Our target was the Peptidase S59 domain of the nuclear pore complex protein Nup98-Nup96 from Dictyostelium discoideum. The site on it took in a lysine-rich helix, a patch of hydrophobic side chains on nearby strands, and the surrounding loops.

Here is the target sequence: RDGYQCVPSIKELSKKTDKELSSVQGFTISRDGCGSIYFPGSTNLVALDLDDIVDIEPREVSVYKDEETKPEIGYGLNRDAVVTLENCWPKNKNGEVVKEDGTILDKYENALKKVSAKSDCGFVSYSRSNGTWVFTVKHF

The starting binder was this antibody Fv: VH: QVQLQESGAGLVKPSETLSLTCGVAGGSGRFSIYSWIRQPPGKGLEWIGEINVRGNASYNPSLKSRVTISVDTSKSQFSLKLSSVTAADTAVYYCAREFFMLTNIGALEYWGQGTLVTVSS VL: DIQMTQSPSILSASVGDRVTITCRASQSISDFLAWYQQKPGKAPTLVIYDADYLQSGVPSRFSGTESGTEFTLTISSLQPDDFATYYCQQGYDNPLTFGQGTKLEIK

Backbone model:
Amino acid sequence: RDGYQCVPSIKELSKKTDKELSSVQGFTISRDGCGSIYFPGSTNLVALDLDDIVDIEPREVSVYKDEETKPEIGYGLNRDAVVTLENCWPKNKNGEVVKEDGTILDKYENALKKVSAKSDCGFVSYSRSNGTWVFTVKHF
Amino acid sequence: QVQLQESGAGLVKPSETLSLTCGVAGGSGRFSIYSWIRQPPGKGLEWIGEINVRGNASYNPSLKSRVTISVDTSKSQFSLKLSSVTAADTAVYYCAREFFMLTNIGALEYWGQGTLVTVSS
Amino acid sequence: DIQMTQSPSILSASVGDRVTITCRASQSISDFLAWYQQKPGKAPTLVIYDADYLQSGVPSRFSGTESGTEFTLTISSLQPDDFATYYCQQGYDNPLTFGQGTKLEIK
Repeated sequence: RDGYQCVPSIKELSKKTDKELSSVQGFTISRDGCGSIYFPGSTNLVALDLDDIVDIEPREVSVYKDEETKPEIGYGLNRDAVVTLENCWPKNKNGEVVKEDGTILDKYENALKKVSAKSDCGFVSYSRSNGTWVFTVKHF
Repeated sequence: QVQLQESGAGLVKPSETLSLTCGVAGGSGRFSIYSWIRQPPGKGLEWIGEINVRGNASYNPSLKSRVTISVDTSKSQFSLKLSSVTAADTAVYYCAREFFMLTNIGALEYWGQGTLVTVSS
Repeated sequence: DIQMTQSPSILSASVGDRVTITCRASQSISDFLAWYQQKPGKAPTLVIYDADYLQSGVPSRFSGTESGTEFTLTISSLQPDDFATYYCQQGYDNPLTFGQGTKLEIK
């Protein structure tokens, strides 16, 4: 898919045997300008169609959008992960994006912490230098 | 855009369980929070509770012993069950979705049309 | 629980008037305050969020202010369409709570 990248790359993954694909270390999938998902440790990628499973959008991430295809917790990509979302910025009353450090960013970071807690996510960080929001999930 | 619609029985007998479903159209994400709110005729609004897409719910303490909210993301639905109802539970019941924008969560941007549930013997 | 005390309960006014409805929180709620308009037989609709941000599609005659734990909704020049019941609501902490409402009636 356009704008998506993996670590290890798709080319590197295509060279792996099923045994090697069953235990991929530190698998990361990203979309330019949107964000990334890091799967710590070993991930089984055998027979997975990443284009159908993973969707990374501005300020949003979906893994297994179709609940009927979602595996049990701990299988495939339905597992613990670290999500990074880029370009997360609030707007002022005039609808203008606010990137300057100050009261609006203070409130925005607190709102990100609150939404993380309400959504069963673990807040990790918010970078005011580039609008990067990092959180953990136990599964998708 | 997001659209919400309540459905369920409009008449419930005392001591029985009130059961409603809210259908959600227009998609949702990991951070979607859905709420139930009620309004007795001629009275104000009361928040019943909320639920996230993972099925984790939070309830108004005044109702917590009688209320269950659940979600079925595969059907894009969430539901309300309120047990042991009395005439005091007669109200218009609304489903709503919490708005995440700017610096605020907890604002309810999208509301269903509401459904009247009457508790009568 | 965070109590939201709304005043007045009933407000009579004429078209063209400037009206103000007040809501006081029992503790600090930052700016996690919303205002809703409700017409008879209809669901509430969001007017103001984050204490003073205008919801899309809401006329600019509506505005909100915040000072400490006191919040106001102001309509600068009342129109016939504005006669309704208004509720404030805090979104700071669960349970989410509403003010008791202000019925804005034609004089």

Every structure and every change in binding I describe was computed, and none was measured. Numbering is sequential along each chain. Binder residues carry the label VH or VL, and unlabelled residues belong to the target. Each trial edited the best design so far, which I'll call the template.

At the start, VH Arg30 and VH Phe31 lay against the strands, VH Phe100 rested on the helix, and VH Glu50 and VH Glu98 paired with Lys118. VL met Lys93, Lys107 and Lys114.

Trial 1 was VH I33F/F100Y, and what it did, basically, was leave predicted binding about as it was. VH Phe33 leaned on Lys118 just as the isoleucine had. VH Tyr100 kept Leu112 and Val115 and traded Ala111 for Trp133, so the larger side chains appeared to do much the same jobs.

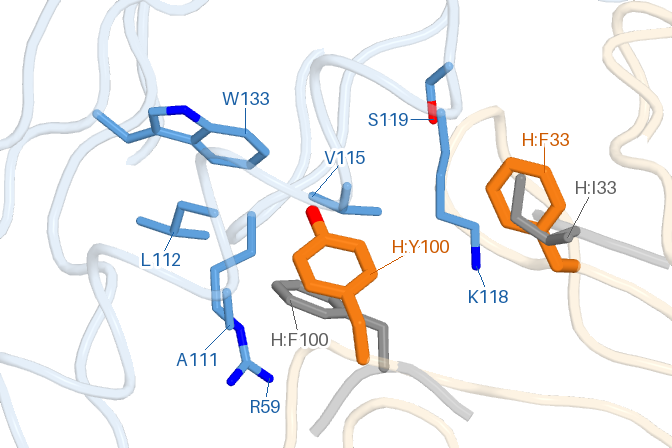
VH I33F/F100Y near Leu112, Val115, Lys118 and Trp133, with old side chains in gray, new ones in orange and target residues in blue. Here and below, any dashes link polar atoms that lie close in one sampled model; only those that persist from model to model count as bonds in the text.

In trial 2, the VH G29Y/R30M/N104L variant's modelled affinity seemed about the same as the template's. VH Tyr29 added a hydrogen bond to Glu60. VH Met30 gave up the arginine's hydrogen bonds to Glu60 and His139 and settled against Val61, Phe135 and Val137, while VH position 104 still made no lasting contact. Gains and losses may have cancelled.

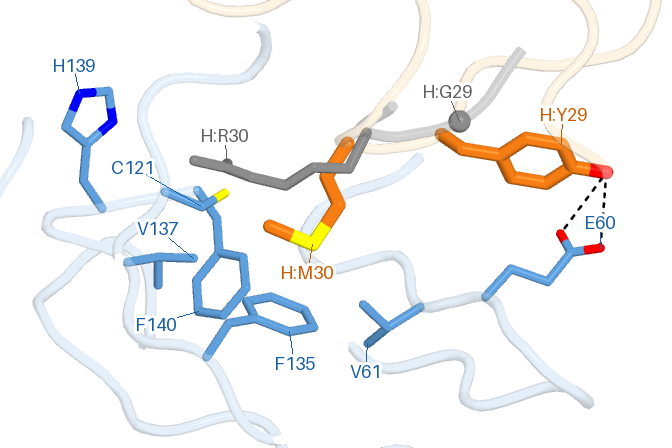
VH G29Y/R30M beside Glu60, Val61, Phe135 and Val137.

Trial 3 changed the binder by VH R54H/T103F and VL S30E. What followed for predicted binding was no net effect. VH His54 stayed against His139 and Phe140, losing the arginine's hydrogen bonds but also its uncomfortable closeness to the positive Lys70. VH Phe103 lay along Trp89, Pro90 and Lys91, where the threonine had touched Lys107, and VL Glu30 found no partner.

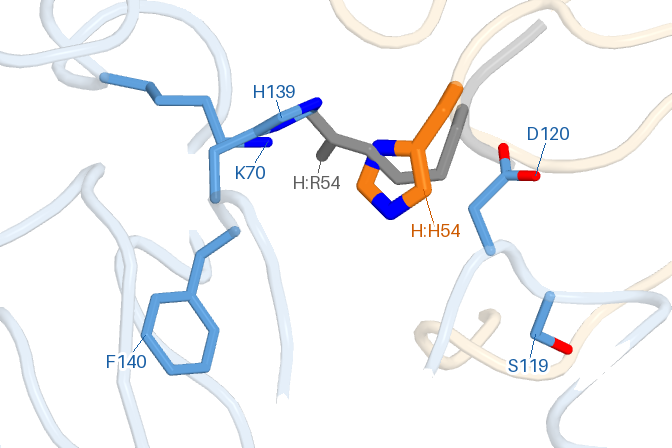
VH R54H with Lys70, His139 and Phe140.

What VH F31E did in trial 4 was reduce predicted binding. The phenylalanine had nestled among Val115, Ser119, Trp133 and Phe135. The glutamate managed only a hydrogen bond to Ser119, and the binder shifted on the target. A carboxylate is costly to take out of water, and this largely greasy patch probably offered little in return.

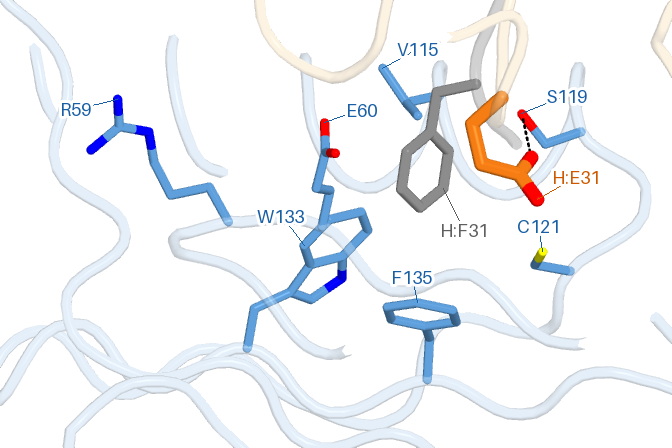
VH F31E among Val115, Ser119, Trp133 and Phe135.

For VL Y53N/Y92E, trial 5, computed affinity was lower than the template's. VL Tyr53 had hydrogen-bonded to the Lys91 backbone and lain across Asn92 and Lys93, whereas the asparagine offered just a hydrogen bond to Lys93. VL Glu92 gained a salt bridge to Lys114. I suspect the missing ring at VL position 53, though the edits were not separated.

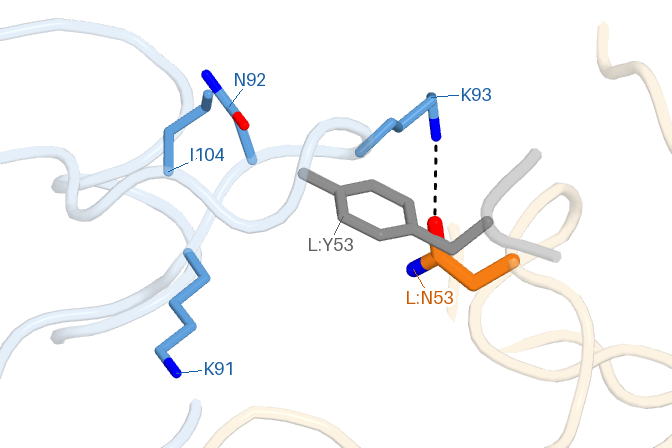
VL Y53N next to Lys91, Asn92 and Lys93.

Trial 6 introduced VL Y53R alone, and what followed was weaker predicted binding. The tyrosine's hold on the loop was gone, a positive charge now sat near Arg59 and Lys91, and the binder changed position. Repulsion may have contributed, but what both replacements here shared was the loss of the ring and its hydrogen bond to the target backbone.

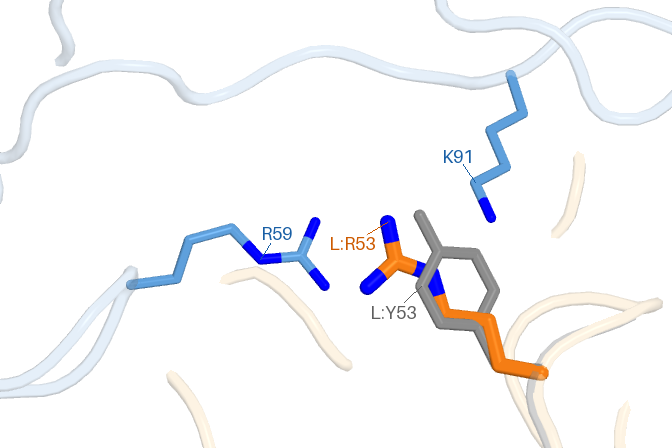
VL Y53R near Arg59 and Lys91, with the old binder laid onto the new pose.

Trial 7 was VH N52T, and what it did was cut predicted binding sharply. The asparagine had hydrogen-bonded to both the Lys118 backbone and Asp120, while threonine kept only the contact with Ser119. Threonine is polar too, but it is shorter and branched, and presumably could not span those partners as the amide had.

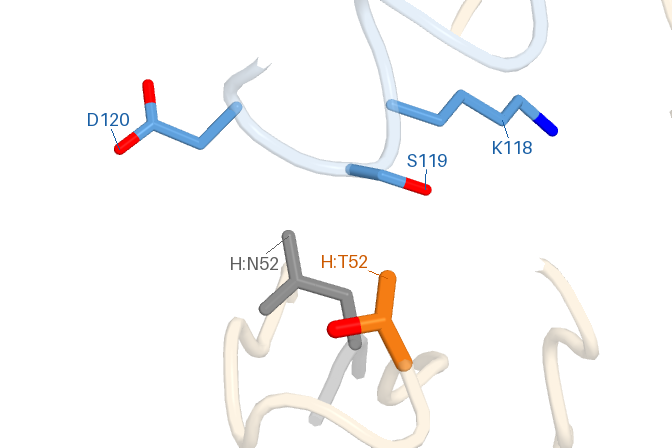
VH N52T with Lys118, Ser119 and Asp120.

In trial 8, the VH R30H/T103E variant's predicted affinity seemed level with the template's. VH His30 kept its backbone hydrogen bond to Glu60 but let go of Cys121, Val137 and His139. VH position 103 moved from Lys107 to Lys91, where the glutamate bonded to the backbone, perhaps making up the difference.

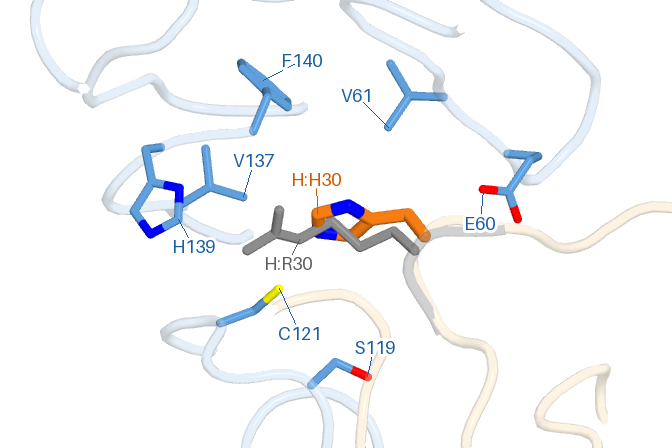
VH R30H near Glu60, Cys121, Val137 and His139.

In trial 9 the binder was changed by VH R30F, and what followed was stronger predicted binding. The backbone bond to Glu60 survived, and although the bond to His139 went, the ring fitted against Val61, Cys121, Phe135 and Phe140. A large nonpolar ring probably suited this hydrophobic surface better than a charged chain. Methionine and histidine had brought no evident gain, though both had come with other edits. This variant became the template.

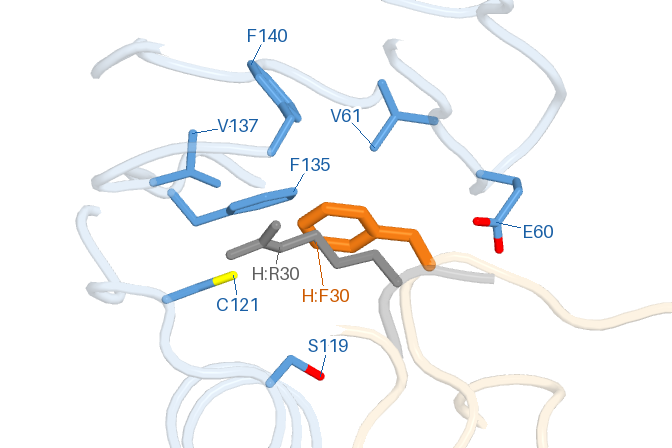
VH R30F among Val61, Cys121, Phe135 and Phe140.

What VH I105W with VL S30W did in trial 10, basically, was leave modelled binding where it stood. VH Ile105 had touched Ala111 and Val115, and the tryptophan covered Lys114, Val115 and Lys118 instead. VL Trp30 only grazed the helix. Elsewhere VL Asp50 gained a salt bridge to Lys107 and VH Asn52 lost its bond to Asp120, possibly an even trade.

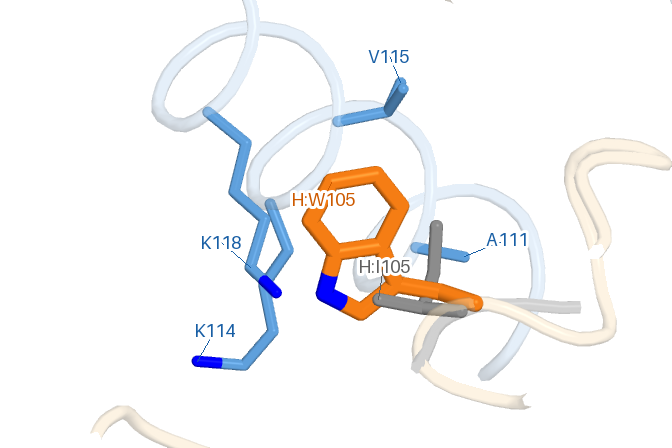
VH I105W along Ala111, Lys114, Val115 and Lys118.

Trial 11 combined VH L102D with VL D31G/Y92D, and expected affinity was slightly higher than the template's. VH Asp102 bonded to the Lys91 backbone, where the leucine had rested on Arg59. VL Gly31 replaced a salt bridge to Lys107 with a hydrogen bond from its own backbone, and VL Asp92 added a salt bridge to Lys114. Acids are plausible partners for these lysines, but one was also removed, and no single edit could take the credit. All three went into the new template.

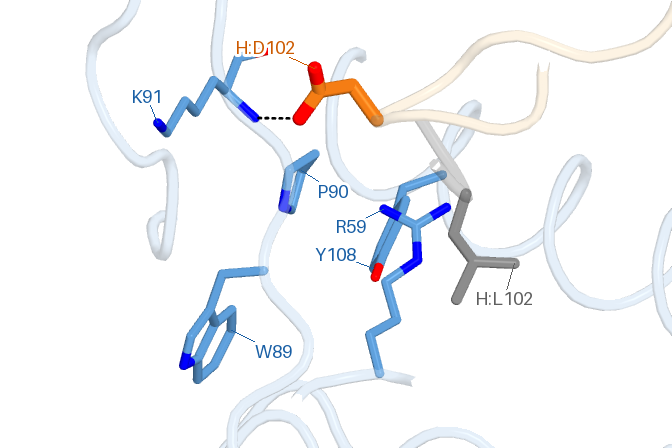
VH L102D near Arg59, Pro90 and Lys91, with the old binder laid onto the new pose.

Trial 12 made the edit VH N56S, with no net effect on predicted binding. Serine lost the asparagine's packing against Asp120 but kept the hydrogen bond, which was apparently enough.

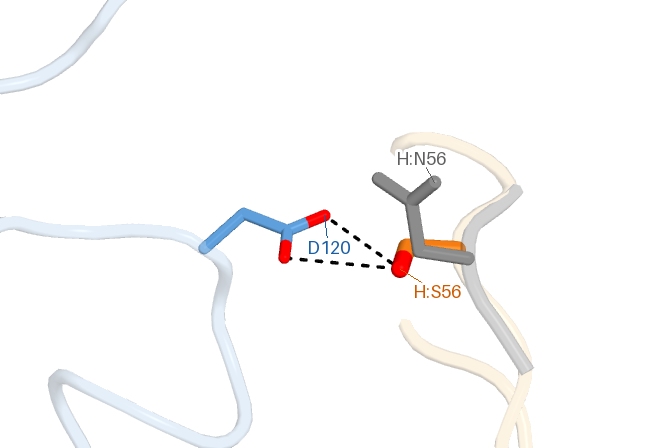
VH N56S beside Asp120.

Trial 13 joined VH N56S to VL S30D/G91Y, and what that did was leave computed binding essentially unchanged. VH Ser56 again bonded to Asp120. VL Asp30 merely brushed Lys107, much as the serine had, and VL Tyr91 only just reached Lys114, so both were probably too peripheral to matter.

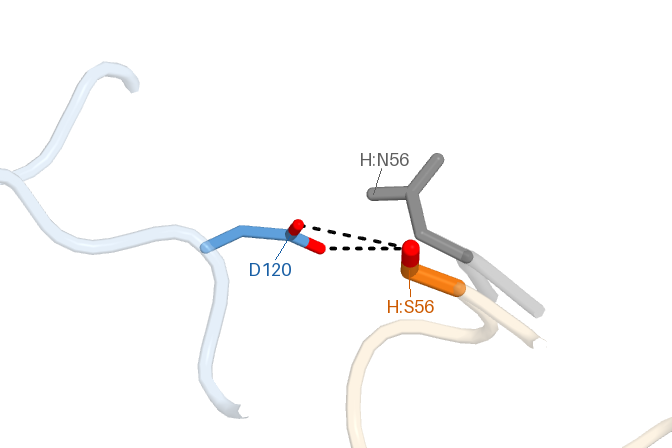
VH N56S, from the combined variant, with Asp120.

In trial 14, the VH E98F/D102Q variant seemingly matched the template in predicted affinity. VH Phe98 exchanged a salt bridge to Lys118 for hydrophobic contact with Val115. VH Gln102 kept the bond to the Lys91 backbone and reached Pro90 and Tyr108. Neither negative charge looked indispensable, at least when the two were replaced together.

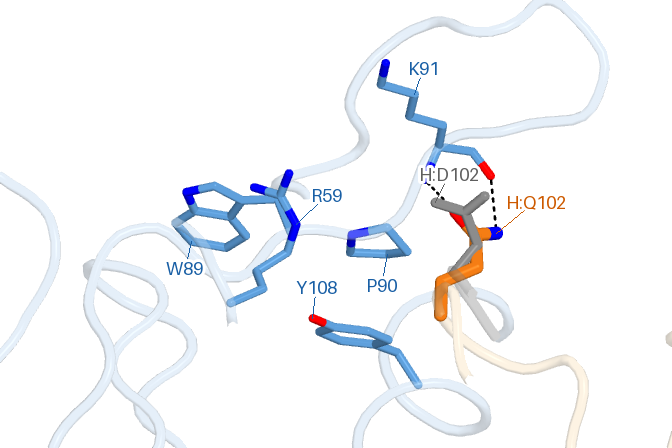
VH D102Q with Pro90, Lys91 and Tyr108.

Trial 15 changed the binder by VH N56S/F99G. What followed was a slight enhancement of predicted binding. VH Ser56 held Asp120 as before, and VH position 99 had no persistent contact as either phenylalanine or glycine. Since the serine alone had been neutral, the glycine or the pairing was implicated, perhaps through the shape of the loop, though the direct contacts did not explain it. Both edits were carried into the template.

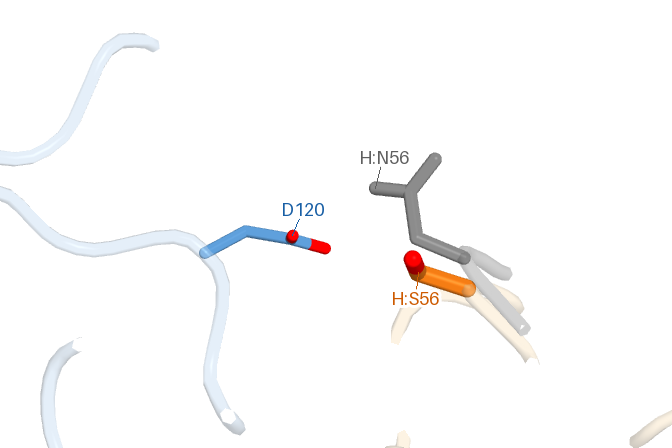
VH N56S shown against Asp120.

What VH N104I did in trial 16 was leave predicted binding much as it was. The asparagine had only skimmed Lys107 and Ala111, and the isoleucine made no stable contact, so there was probably little to lose.

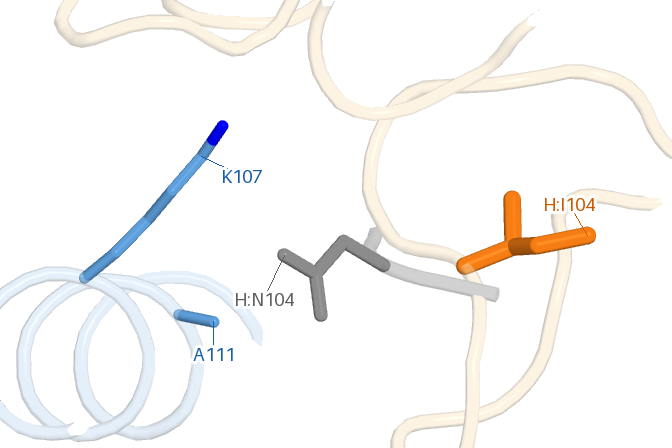
VH N104I near Lys107 and Ala111.

For VH F31M/N52H, trial 17, modelled affinity was far lower than the template's. VH Met31 retained Val115, Trp133 and Phe135 but lost Leu85, which the phenylalanine reached in this template. VH His52 bonded to Ser119 in place of Lys118 and Asp120, and VH Ser56 lost Asp120 as well. This echoed the threonine at VH position 52, though either edit could have contributed.

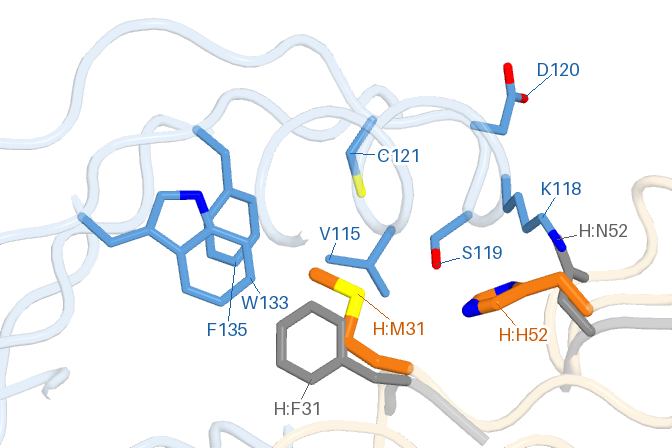
VH F31M/N52H with Val115, Lys118, Ser119, Asp120, Trp133 and Phe135.

In trial 18 the edit was VH F31I, and what followed was a large drop in predicted binding. Isoleucine still touched Val115 and Trp133 but missed Leu85 and Phe135, and neighbouring VH Phe30 also came away from Phe135. Being hydrophobic was apparently not enough here, and the patch seemed to need the reach and flat face of the ring.

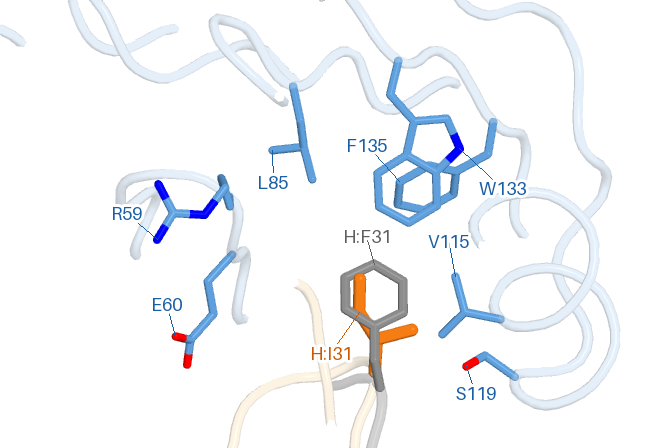
VH F31I among Leu85, Val115, Trp133 and Phe135.

The best design overall was therefore the template from trial 15, carrying VH R30F/N56S/F99G/L102D and VL D31G/Y92D. It was predicted to bind far better than the starting design.

Here is its sequence: VH: QVQLQESGAGLVKPSETLSLTCGVAGGSGFFSIYSWIRQPPGKGLEWIGEINVRGSASYNPSLKSRVTISVDTSKSQFSLKLSSVTAADTAVYYCAREGFMDTNIGALEYWGQGTLVTVSS VL: DIQMTQSPSILSASVGDRVTITCRASQSISGFLAWYQQKPGKAPTLVIYDADYLQSGVPSRFSGTESGTEFTLTISSLQPDDFATYYCQQGDDNPLTFGQGTKLEIK

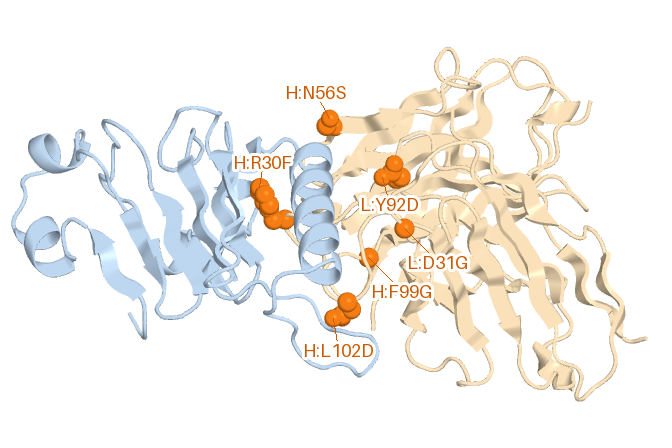
The whole final complex, with the target in pale blue, the binder in pale orange and the side chains that differ from the start as orange spheres.

So what did this target want from a binder? The predictions favored phenylalanines at VH positions 30 and 31, covering the hydrophobic patch around Val61, Val115, Trp133 and Phe135. They favored asparagine at VH position 52, bridging the Lys118 backbone and Asp120, and tyrosine at VL position 53, lying along the loop from Lys91 to Lys93.

Around that core, the preferred design set hydrophobic side chains on the helix at VH positions 100 and 105, a small hydrogen-bonding one at VH position 56, and acids opposite Lys93, Lys114 and Lys118, though the evidence for each of these was weaker. Extra bulk at the rim bought no clear gain. What the predictions advised against was a charged or shorter aliphatic side chain at VH position 31, giving up the ring at VL position 53, including for a positive charge, and even a mild-looking swap of the asparagine at VH position 52.